Interviewer: A tryptophan sits on a helix in this site, with a tyrosine one turn away. It belongs to our target, a DUF1871 domain-containing protein from Burkholderiaceae, and the binder is a nanobody.

The target sequence is MKRAFIGLDLEVKKVLLKEWDPIGVGASPEADDEYNSYVQGISRMLREEKTVDELYSYLRWIEVEHIGLDGDELHTRTVAHRLMNLDKATR

The starting nanobody is EVQLQASGGGLVQAGGSLRLSCAASGSIFGPPVMAWYRQSPGKERELVAKSFGRRTNYADSVKGRFTISNDAAKNTVDLQMNSLKPEDTAVYYCNALVPRFSGGYFSVEDVWGQGTQVTVSS

Predicted starting complex, target first:
Amino acid sequence: MKRAFIGLDLEVKKVLLKEWDPIGVGASPEADDEYNSYVQGISRMLREEKTVDELYSYLRWIEVEHIGLDGDELHTRTVAHRLMNLDKATR
Amino acid sequence: EVQLQASGGGLVQAGGSLRLSCAASGSIFGPPVMAWYRQSPGKERELVAKSFGRRTNYADSVKGRFTISNDAAKNTVDLQMNSLKPEDTAVYYCNALVPRFSGGYFSVEDVWGQGTQVTVSS
Repeated sequence: MKRAFIGLDLEVKKVLLKEWDPIGVGASPEADDEYNSYVQGISRMLREEKTVDELYSYLRWIEVEHIGLDGDELHTRTVAHRLMNLDKATR
Repeated sequence: EVQLQASGGGLVQAGGSLRLSCAASGSIFGPPVMAWYRQSPGKERELVAKSFGRRTNYADSVKGRFTISNDAAKNTVDLQMNSLKPEDTAVYYCNALVPRFSGGYFSVEDVWGQGTQVTVSS
């Protein structure tokens, strides 16, 4: 059994799956792990206080180069801001 | 400072098999995009197989004979080469596109391994 996500990793996973979801897998149980491979890298970026522009560019790179989609630039920028606010939401 | 370590080349008779392996080491923020290329004498380097997260692409000339596989936990990519032909003779290179963050900017580092010779005799 692979390790389960907790804390920031879990919150990042939720945003990627429920809010970013560039493939459009939705809430399908078979695709729950679709974006898991990006979670720890993004959490690291947040802990290292990378900029929202860096995070946006990374998400766009995934969409275009990893997944092979054109993507939605405005939506992805909104998701980048949402991810950046995860730390601030903990106050 | 991501480095690629490739292995597995050699001499084999036509119809035979070889397995190439490539391991990425260093600090990686997420999965790189990994691929195998090859270059025959007098020709340009060409893509053989590319791994896109859960998807793969193959050059038409190797489709059905070669299989790329990755292990994201180990950051390795392997190329299983079956039914080898003399025209598969080339130097094979492992490649990774690695995310990099510097000076507040995102960029992609294009990392290459050392070539490994594959020779298929008739």

Designer: That is the target's Trp61, beside Tyr58, with both chains numbered sequentially rather than by an antibody scheme. All structures and binding effects here are computed, and none has been checked by experiment. Mutations are always in the nanobody, and each mutant is compared with the baseline, the best design so far.

Interviewer: The first mutant has histidine in place of Phe29, threonine in place of Pro31 and methionine in place of Phe106. What do the originals touch?

Designer: In CDR1, Phe29 lies against the target's Arg44, Met45, Glu48 and Lys50, and Pro31 against Ser37 and Tyr38. In CDR3, Phe106 covers the target's Ser57, Tyr58 and Trp61. The mutant ranks far lower, with no reliable placement on the target. Three packing residues change together, so none can be singled out.

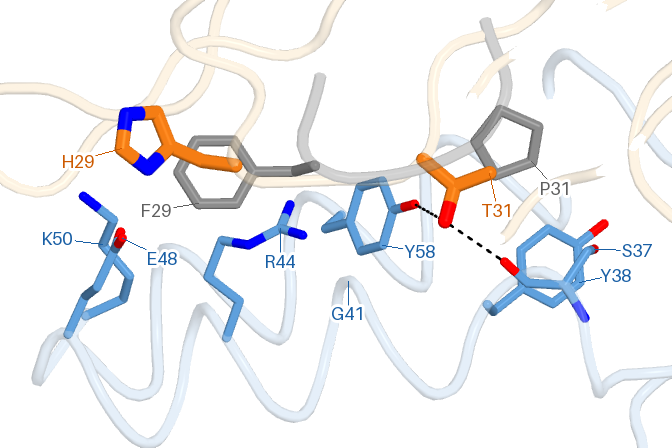
Histidine in place of Phe29 and threonine in place of Pro31 near the target's Tyr38 and Arg44, with old side chains gray, new ones orange and target residues blue. Dashes in these pictures mark polar contacts in a single prediction; the description keeps to bonds found in a majority of the models.

Interviewer: What about valine in place of Phe29, with histidine in place of Arg55?

Designer: Phe29 has those same contacts, while Arg55 in CDR2 has no lasting partner. Computed binding falls steeply, and the complex is again uncertain. Branched valine may fit poorly here, but the histidine could also be responsible.

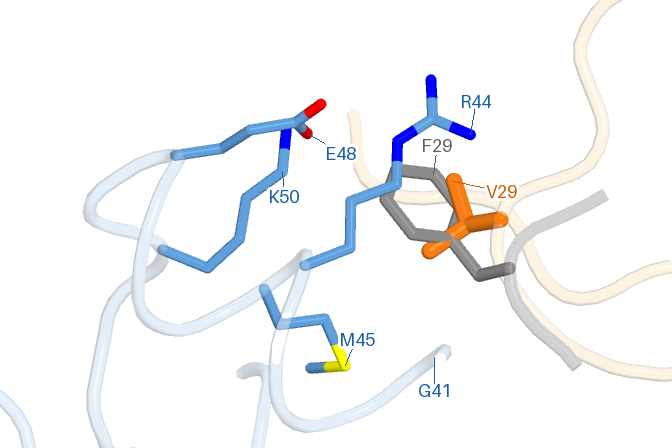
Valine in place of Phe29, near the target's Arg44, Met45, Glu48 and Lys50.

Interviewer: And leucine in place of Pro32?

Designer: Pro32 only grazes the target's His66. The mutation is predicted to be harmless, with no real gain. Leucine makes equally faint contact, so the side chain probably contributes little. Proline stays.

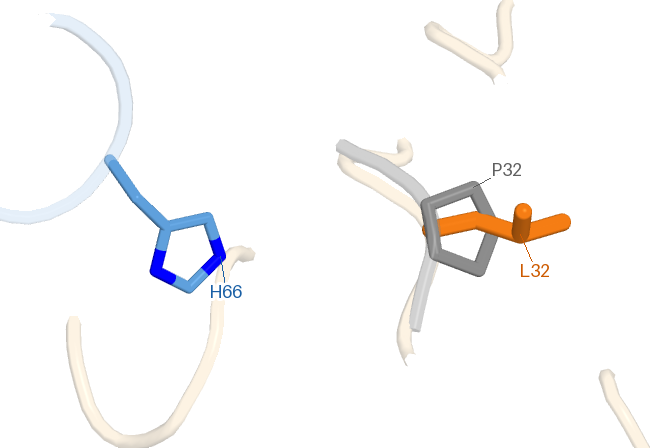
Leucine in place of Pro32, beside the target's His66.

Interviewer: Suppose we put isoleucine in place of Val33, asparagine in place of Leu97 and arginine in place of Tyr105?

Designer: Val33 rests on the target's Trp61 and His66, Leu97 brushes Trp61, and Tyr105 brushes the target's Glu54. The modelled interaction gets stronger, and all three enter the baseline. Ile33 reaches Glu65 as well, Asn97 still just brushes Trp61, and Arg105 forms a backbone hydrogen bond to Glu54. The binder's Gly53 gains one to His66. Fuller packing and added bonds plausibly help, though the credit can't be divided.

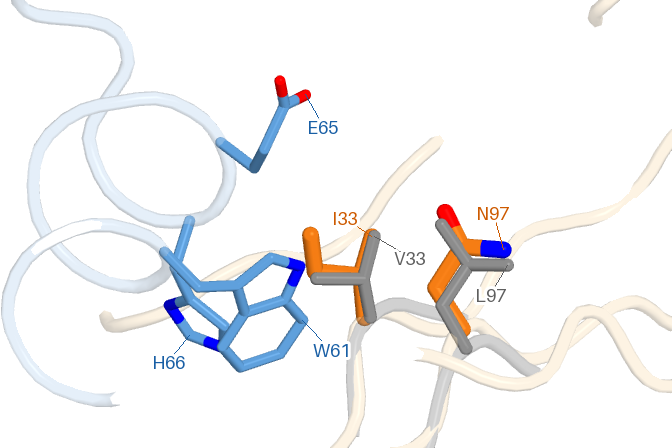
Isoleucine in place of Val33 and asparagine in place of Leu97, near the target's Trp61, Glu65 and His66.

Interviewer: In CDR2, how does leucine in place of both Phe52 and Gly53 fare?

Designer: Phe52 leans on the target's His66, to which Gly53 has that bond. The mutant ranks higher and becomes the baseline. Leu52 makes only light contact, but Leu53 nestles against the target's Tyr38, His66 and Ile67, bonding to His66 backbone to backbone. The binder's Arg54 reaches Ile23, while its Ser27 loses a hydrogen bond to Arg44. Leu53 may fill a hydrophobic space that glycine leaves empty, although neither mutation appears alone.

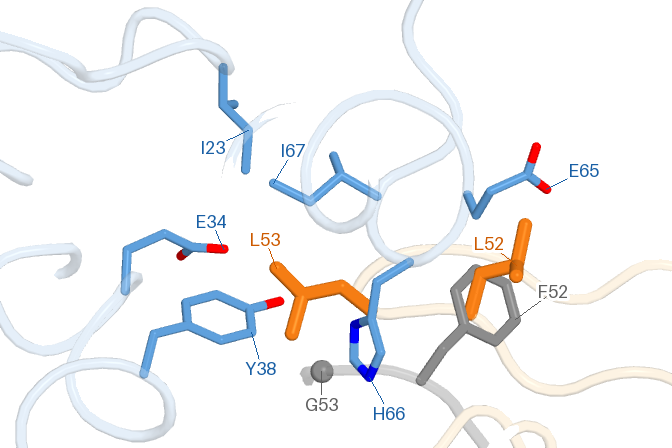
Leucine in place of Phe52 and Gly53, near the target's Tyr38, His66 and Ile67.

Interviewer: What happens with glutamate in place of Phe29?

Designer: In this baseline the ring sits on the target's Gly41 and Arg44. Computed binding is about unchanged, and phenylalanine stays. Glutamate hardly meets either residue, but the binder's Arg105 and Phe106 gain contacts with the target's Glu54, which may compensate. So the ring is dispensable in this setting.

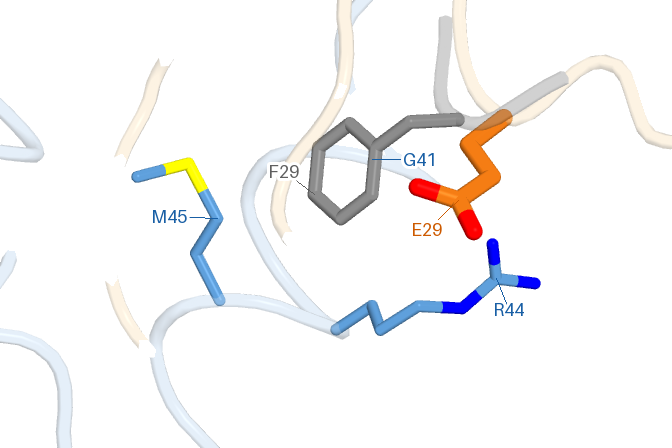
Glutamate in place of Phe29, near the target's Gly41, Arg44 and Met45.

Interviewer: And glycine in place of Pro99, with serine in place of Arg100?

Designer: Pro99 sits against the target's Tyr58 and Trp61, and Arg100 has no consistent contact. The pair is predicted to be harmful. Gly99 scarcely reaches Trp61, and Ser100 finds no partner. Despite some gains elsewhere, the binder's Ile33 loses Trp61 and its Leu53 loses His66. I suspect the loss of proline's ring and rigidity, but the serine's effect isn't separated.

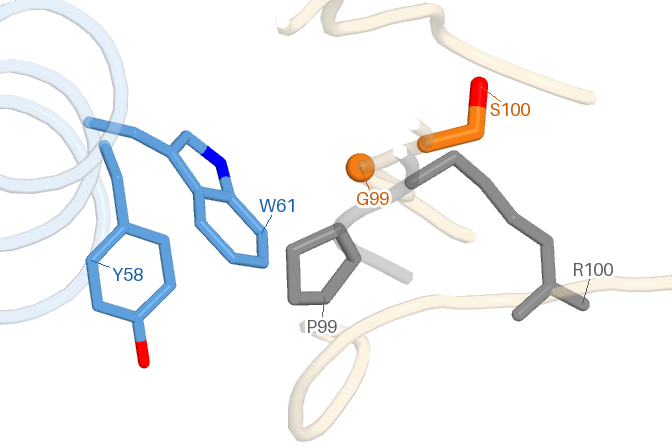
Glycine in place of Pro99 and serine in place of Arg100, near the target's Tyr58 and Trp61.

Interviewer: What does leucine in place of Phe101 do?

Designer: Phe101 touches the target's Met45, Lys50, Glu54 and Tyr58. Computed binding goes up, and leucine is carried forward. It lies against Arg44, Met45 and Lys50. Meanwhile the binder's Phe29 reaches Tyr58, Asn97 hydrogen-bonds to Trp61, and Phe106 makes a backbone bond to Glu54. The smaller hydrophobic side chain seems to let its neighbours settle closer.

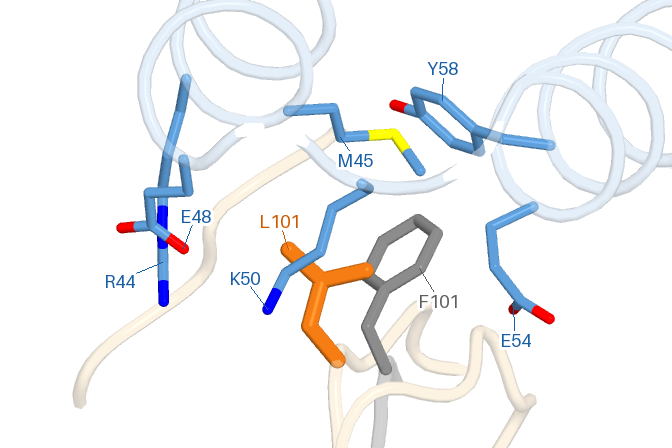
Leucine in place of Phe101, near the target's Arg44, Met45, Lys50 and Tyr58.

Interviewer: How about aspartate in place of Gly104 and histidine in place of Phe106?

Designer: Gly104 skims the target's Lys50, and Phe106 covers Ser57, Tyr58 and Trp61 while bonding to Glu54. The modelled interaction gets much weaker, and the nanobody shifts. Asp104 meets the target's Asp53 and Arg77. His106 moves onto Arg60, Trp61 and Val64 and hydrogen-bonds to Glu65. Both it and the binder's Phe29 leave Tyr58. The new contacts apparently don't repay the lost packing, and either mutation could drive the shift.

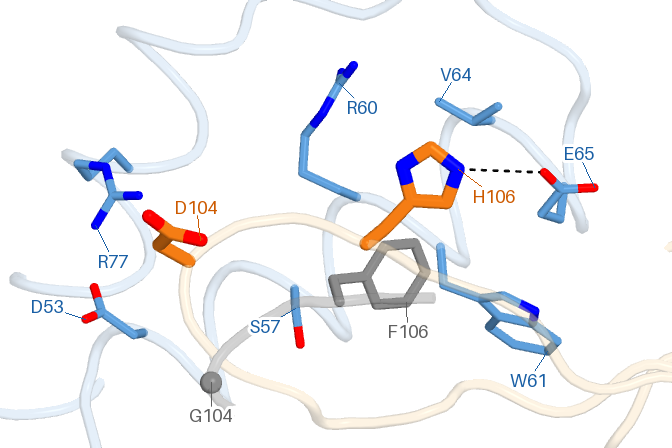
Aspartate in place of Gly104 and histidine in place of Phe106 near the target's Asp53, Trp61 and Glu65, with the old binder laid onto the new pose.

Interviewer: What about isoleucine in place of Leu52?

Designer: Leu52 lightly touches the target from Glu65 through Gly68. This mutant ranks far lower. Ile52 contacts His66, but the binder's Leu53 loses Ile67 and its backbone bond to His66, and Arg54 leaves the target's Ile23. New contacts with the target's Ser37 and Asp33 don't make up for that. Isoleucine branches close to the backbone, which may push the loop out of position.

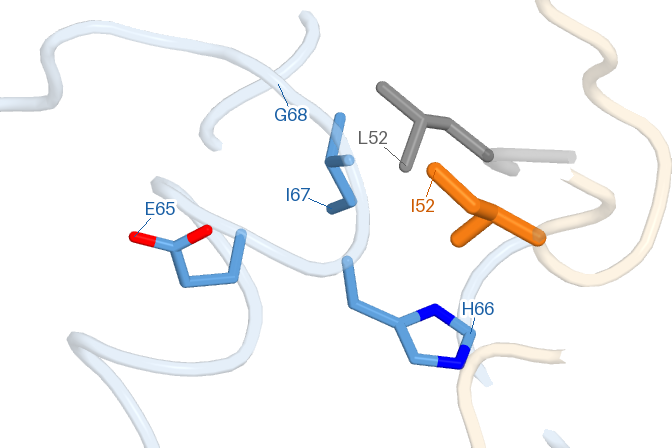
Isoleucine in place of Leu52, near the target's Glu65, His66, Ile67 and Gly68.

Interviewer: And tyrosine in place of Asn97?

Designer: Asn97 hydrogen-bonds to the target's Trp61. Computed binding goes down. Tyrosine lies against Trp61 without that bond, suggesting that a small polar partner suits this spot better than another ring.

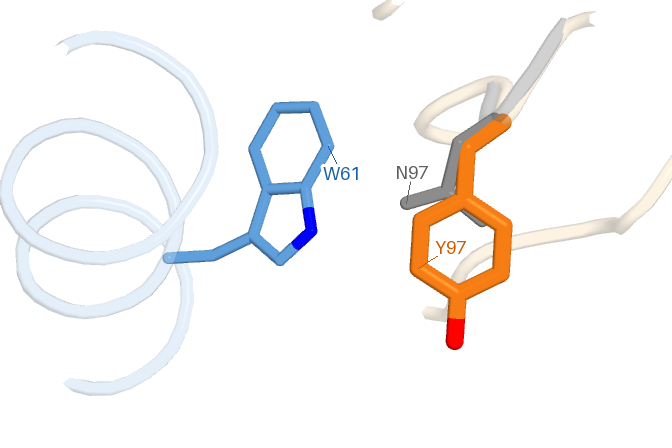
Tyrosine in place of Asn97, beside the target's Trp61.

Interviewer: Take glutamate in place of Pro99 and tryptophan in place of Phe106. What follows?

Designer: Both originals rest on the target's Tyr58 and Trp61, with Phe106 also touching Ser57 and Glu54. The pair is predicted to be very harmful, and no dependable complex emerges. Burying a charge against the rings could be costly, as could crowding them with tryptophan.

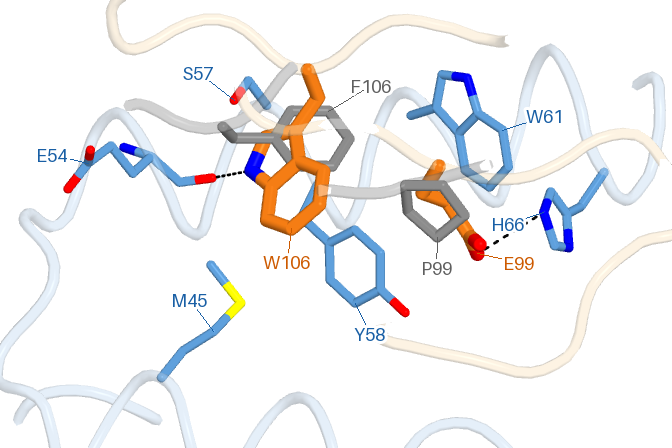
Glutamate in place of Pro99 and tryptophan in place of Phe106, near the target's Tyr58 and Trp61.

Interviewer: What of proline in place of Ile33?

Designer: Ile33 spans the target's Trp61, Glu65 and His66. The modelled interaction gets weaker. Proline keeps Trp61 and His66 but misses Glu65. Although contacts appear at the target's Arg44 and Lys50, the binder's Pro32 loses a backbone bond to His66 and Asn97 loses its bond to Trp61. Proline's shorter reach and constrained backbone may both matter.

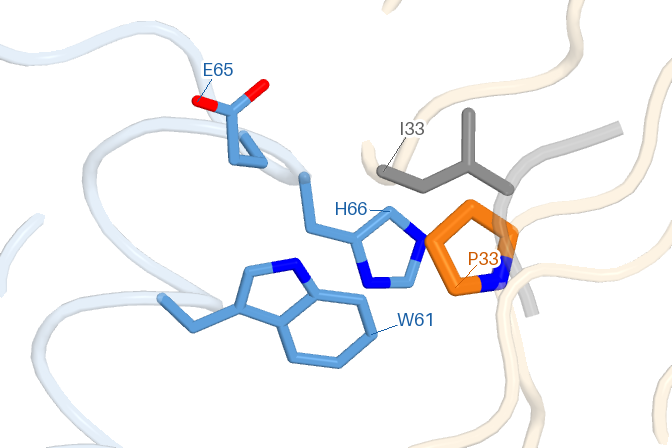
Proline in place of Ile33, near the target's Trp61, Glu65 and His66.

Interviewer: And isoleucine in place of Pro99?

Designer: That proline still lies on the target's Tyr58 and Trp61. Computed binding drops sharply, with no trustworthy pose. This mutation stands alone, so hydrophobicity is evidently not enough. Together with the glycine and glutamate mutants, it suggests that proline's compact shape and hold on the loop matter.

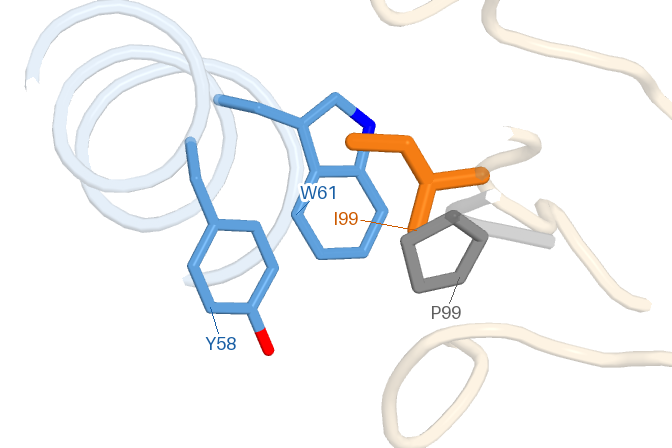
Isoleucine in place of Pro99, near the target's Tyr58 and Trp61.

Interviewer: How does serine in place of Arg55 do?

Designer: Arg55 now touches the target's Gly68 and hydrogen-bonds to its backbone. The mutation is predicted to be helpful, and serine joins the baseline. It has no persistent partner, so the contacts don't explain the gain.

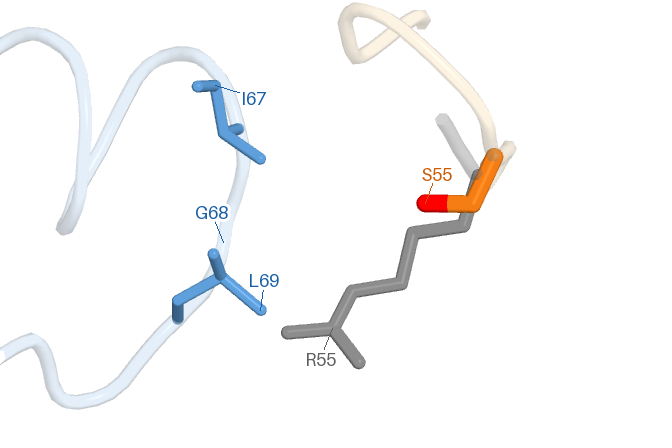
Serine in place of Arg55, near the target's Ile67, Gly68 and Leu69.

Interviewer: What about tyrosine in place of Phe29, isoleucine in place of Arg54 and valine in place of Phe106?

Designer: Phe29 touches the target's Gly41, Met45 and Tyr58. Arg54 touches Ile23 and forms a salt bridge with Glu34, and Phe106 covers Glu54, Ser57, Tyr58 and Trp61. The mutant ranks lower. Tyr29 gains hydrogen bonds to the target's Glu48, Lys50 and Tyr58. Ile54 touches Ile23 and Ile67 but cannot form the salt bridge, and Val106 loses the target's Glu54. Those losses may outweigh the new bonds, though no mutation is isolated.

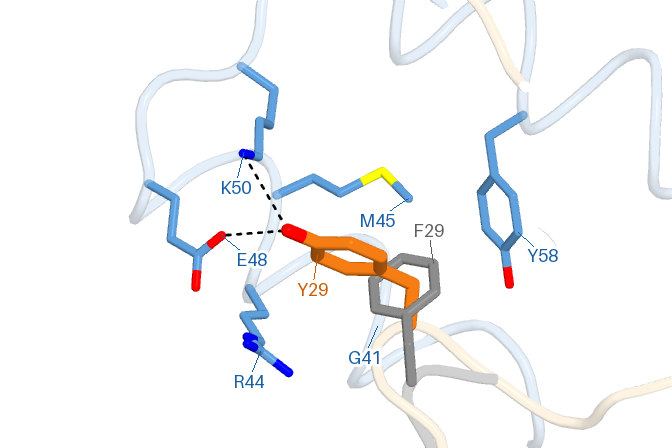
Tyrosine in place of Phe29, near the target's Glu48, Lys50 and Tyr58.

Interviewer: Which design is best overall?

Designer: The baseline carrying Ile33, Leu52, Leu53, Ser55, Asn97, Leu101 and Arg105. It ranks far above the start, with a confidently predicted interface.

Its sequence is EVQLQASGGGLVQAGGSLRLSCAASGSIFGPPIMAWYRQSPGKERELVAKSLLRSTNYADSVKGRFTISNDAAKNTVDLQMNSLKPEDTAVYYCNANVPRLSGGRFSVEDVWGQGTQVTVSS

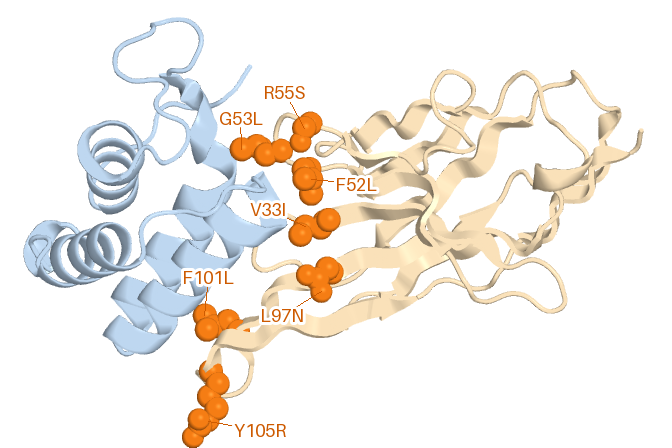
The final complex, with the target pale blue, the binder pale orange and side chains that differ from the start as orange spheres.

Interviewer: So what does this target want from a binder?

Designer: The predictions favor close hydrophobic packing on its Tyr58 and Trp61, from the binder's Pro99 and Phe106, with Ile33 and Val108 also on Trp61 and Asn97 hydrogen-bonding to it. Around the target's Met45, they prefer leucine to phenylalanine at binder position 101, with Phe29 alongside. The target's His66 takes backbone bonds from the binder's Pro32 and Leu53, while Pro31 and Leu53 cover Tyr38 and Arg54 pairs with Glu34. Serine does better than arginine at binder position 55.

They disfavor replacing Pro99, and putting isoleucine at binder position 52, proline at 33 or tyrosine at 97. Every mutant lacking Phe106 also ranks lower, though each carries other mutations too.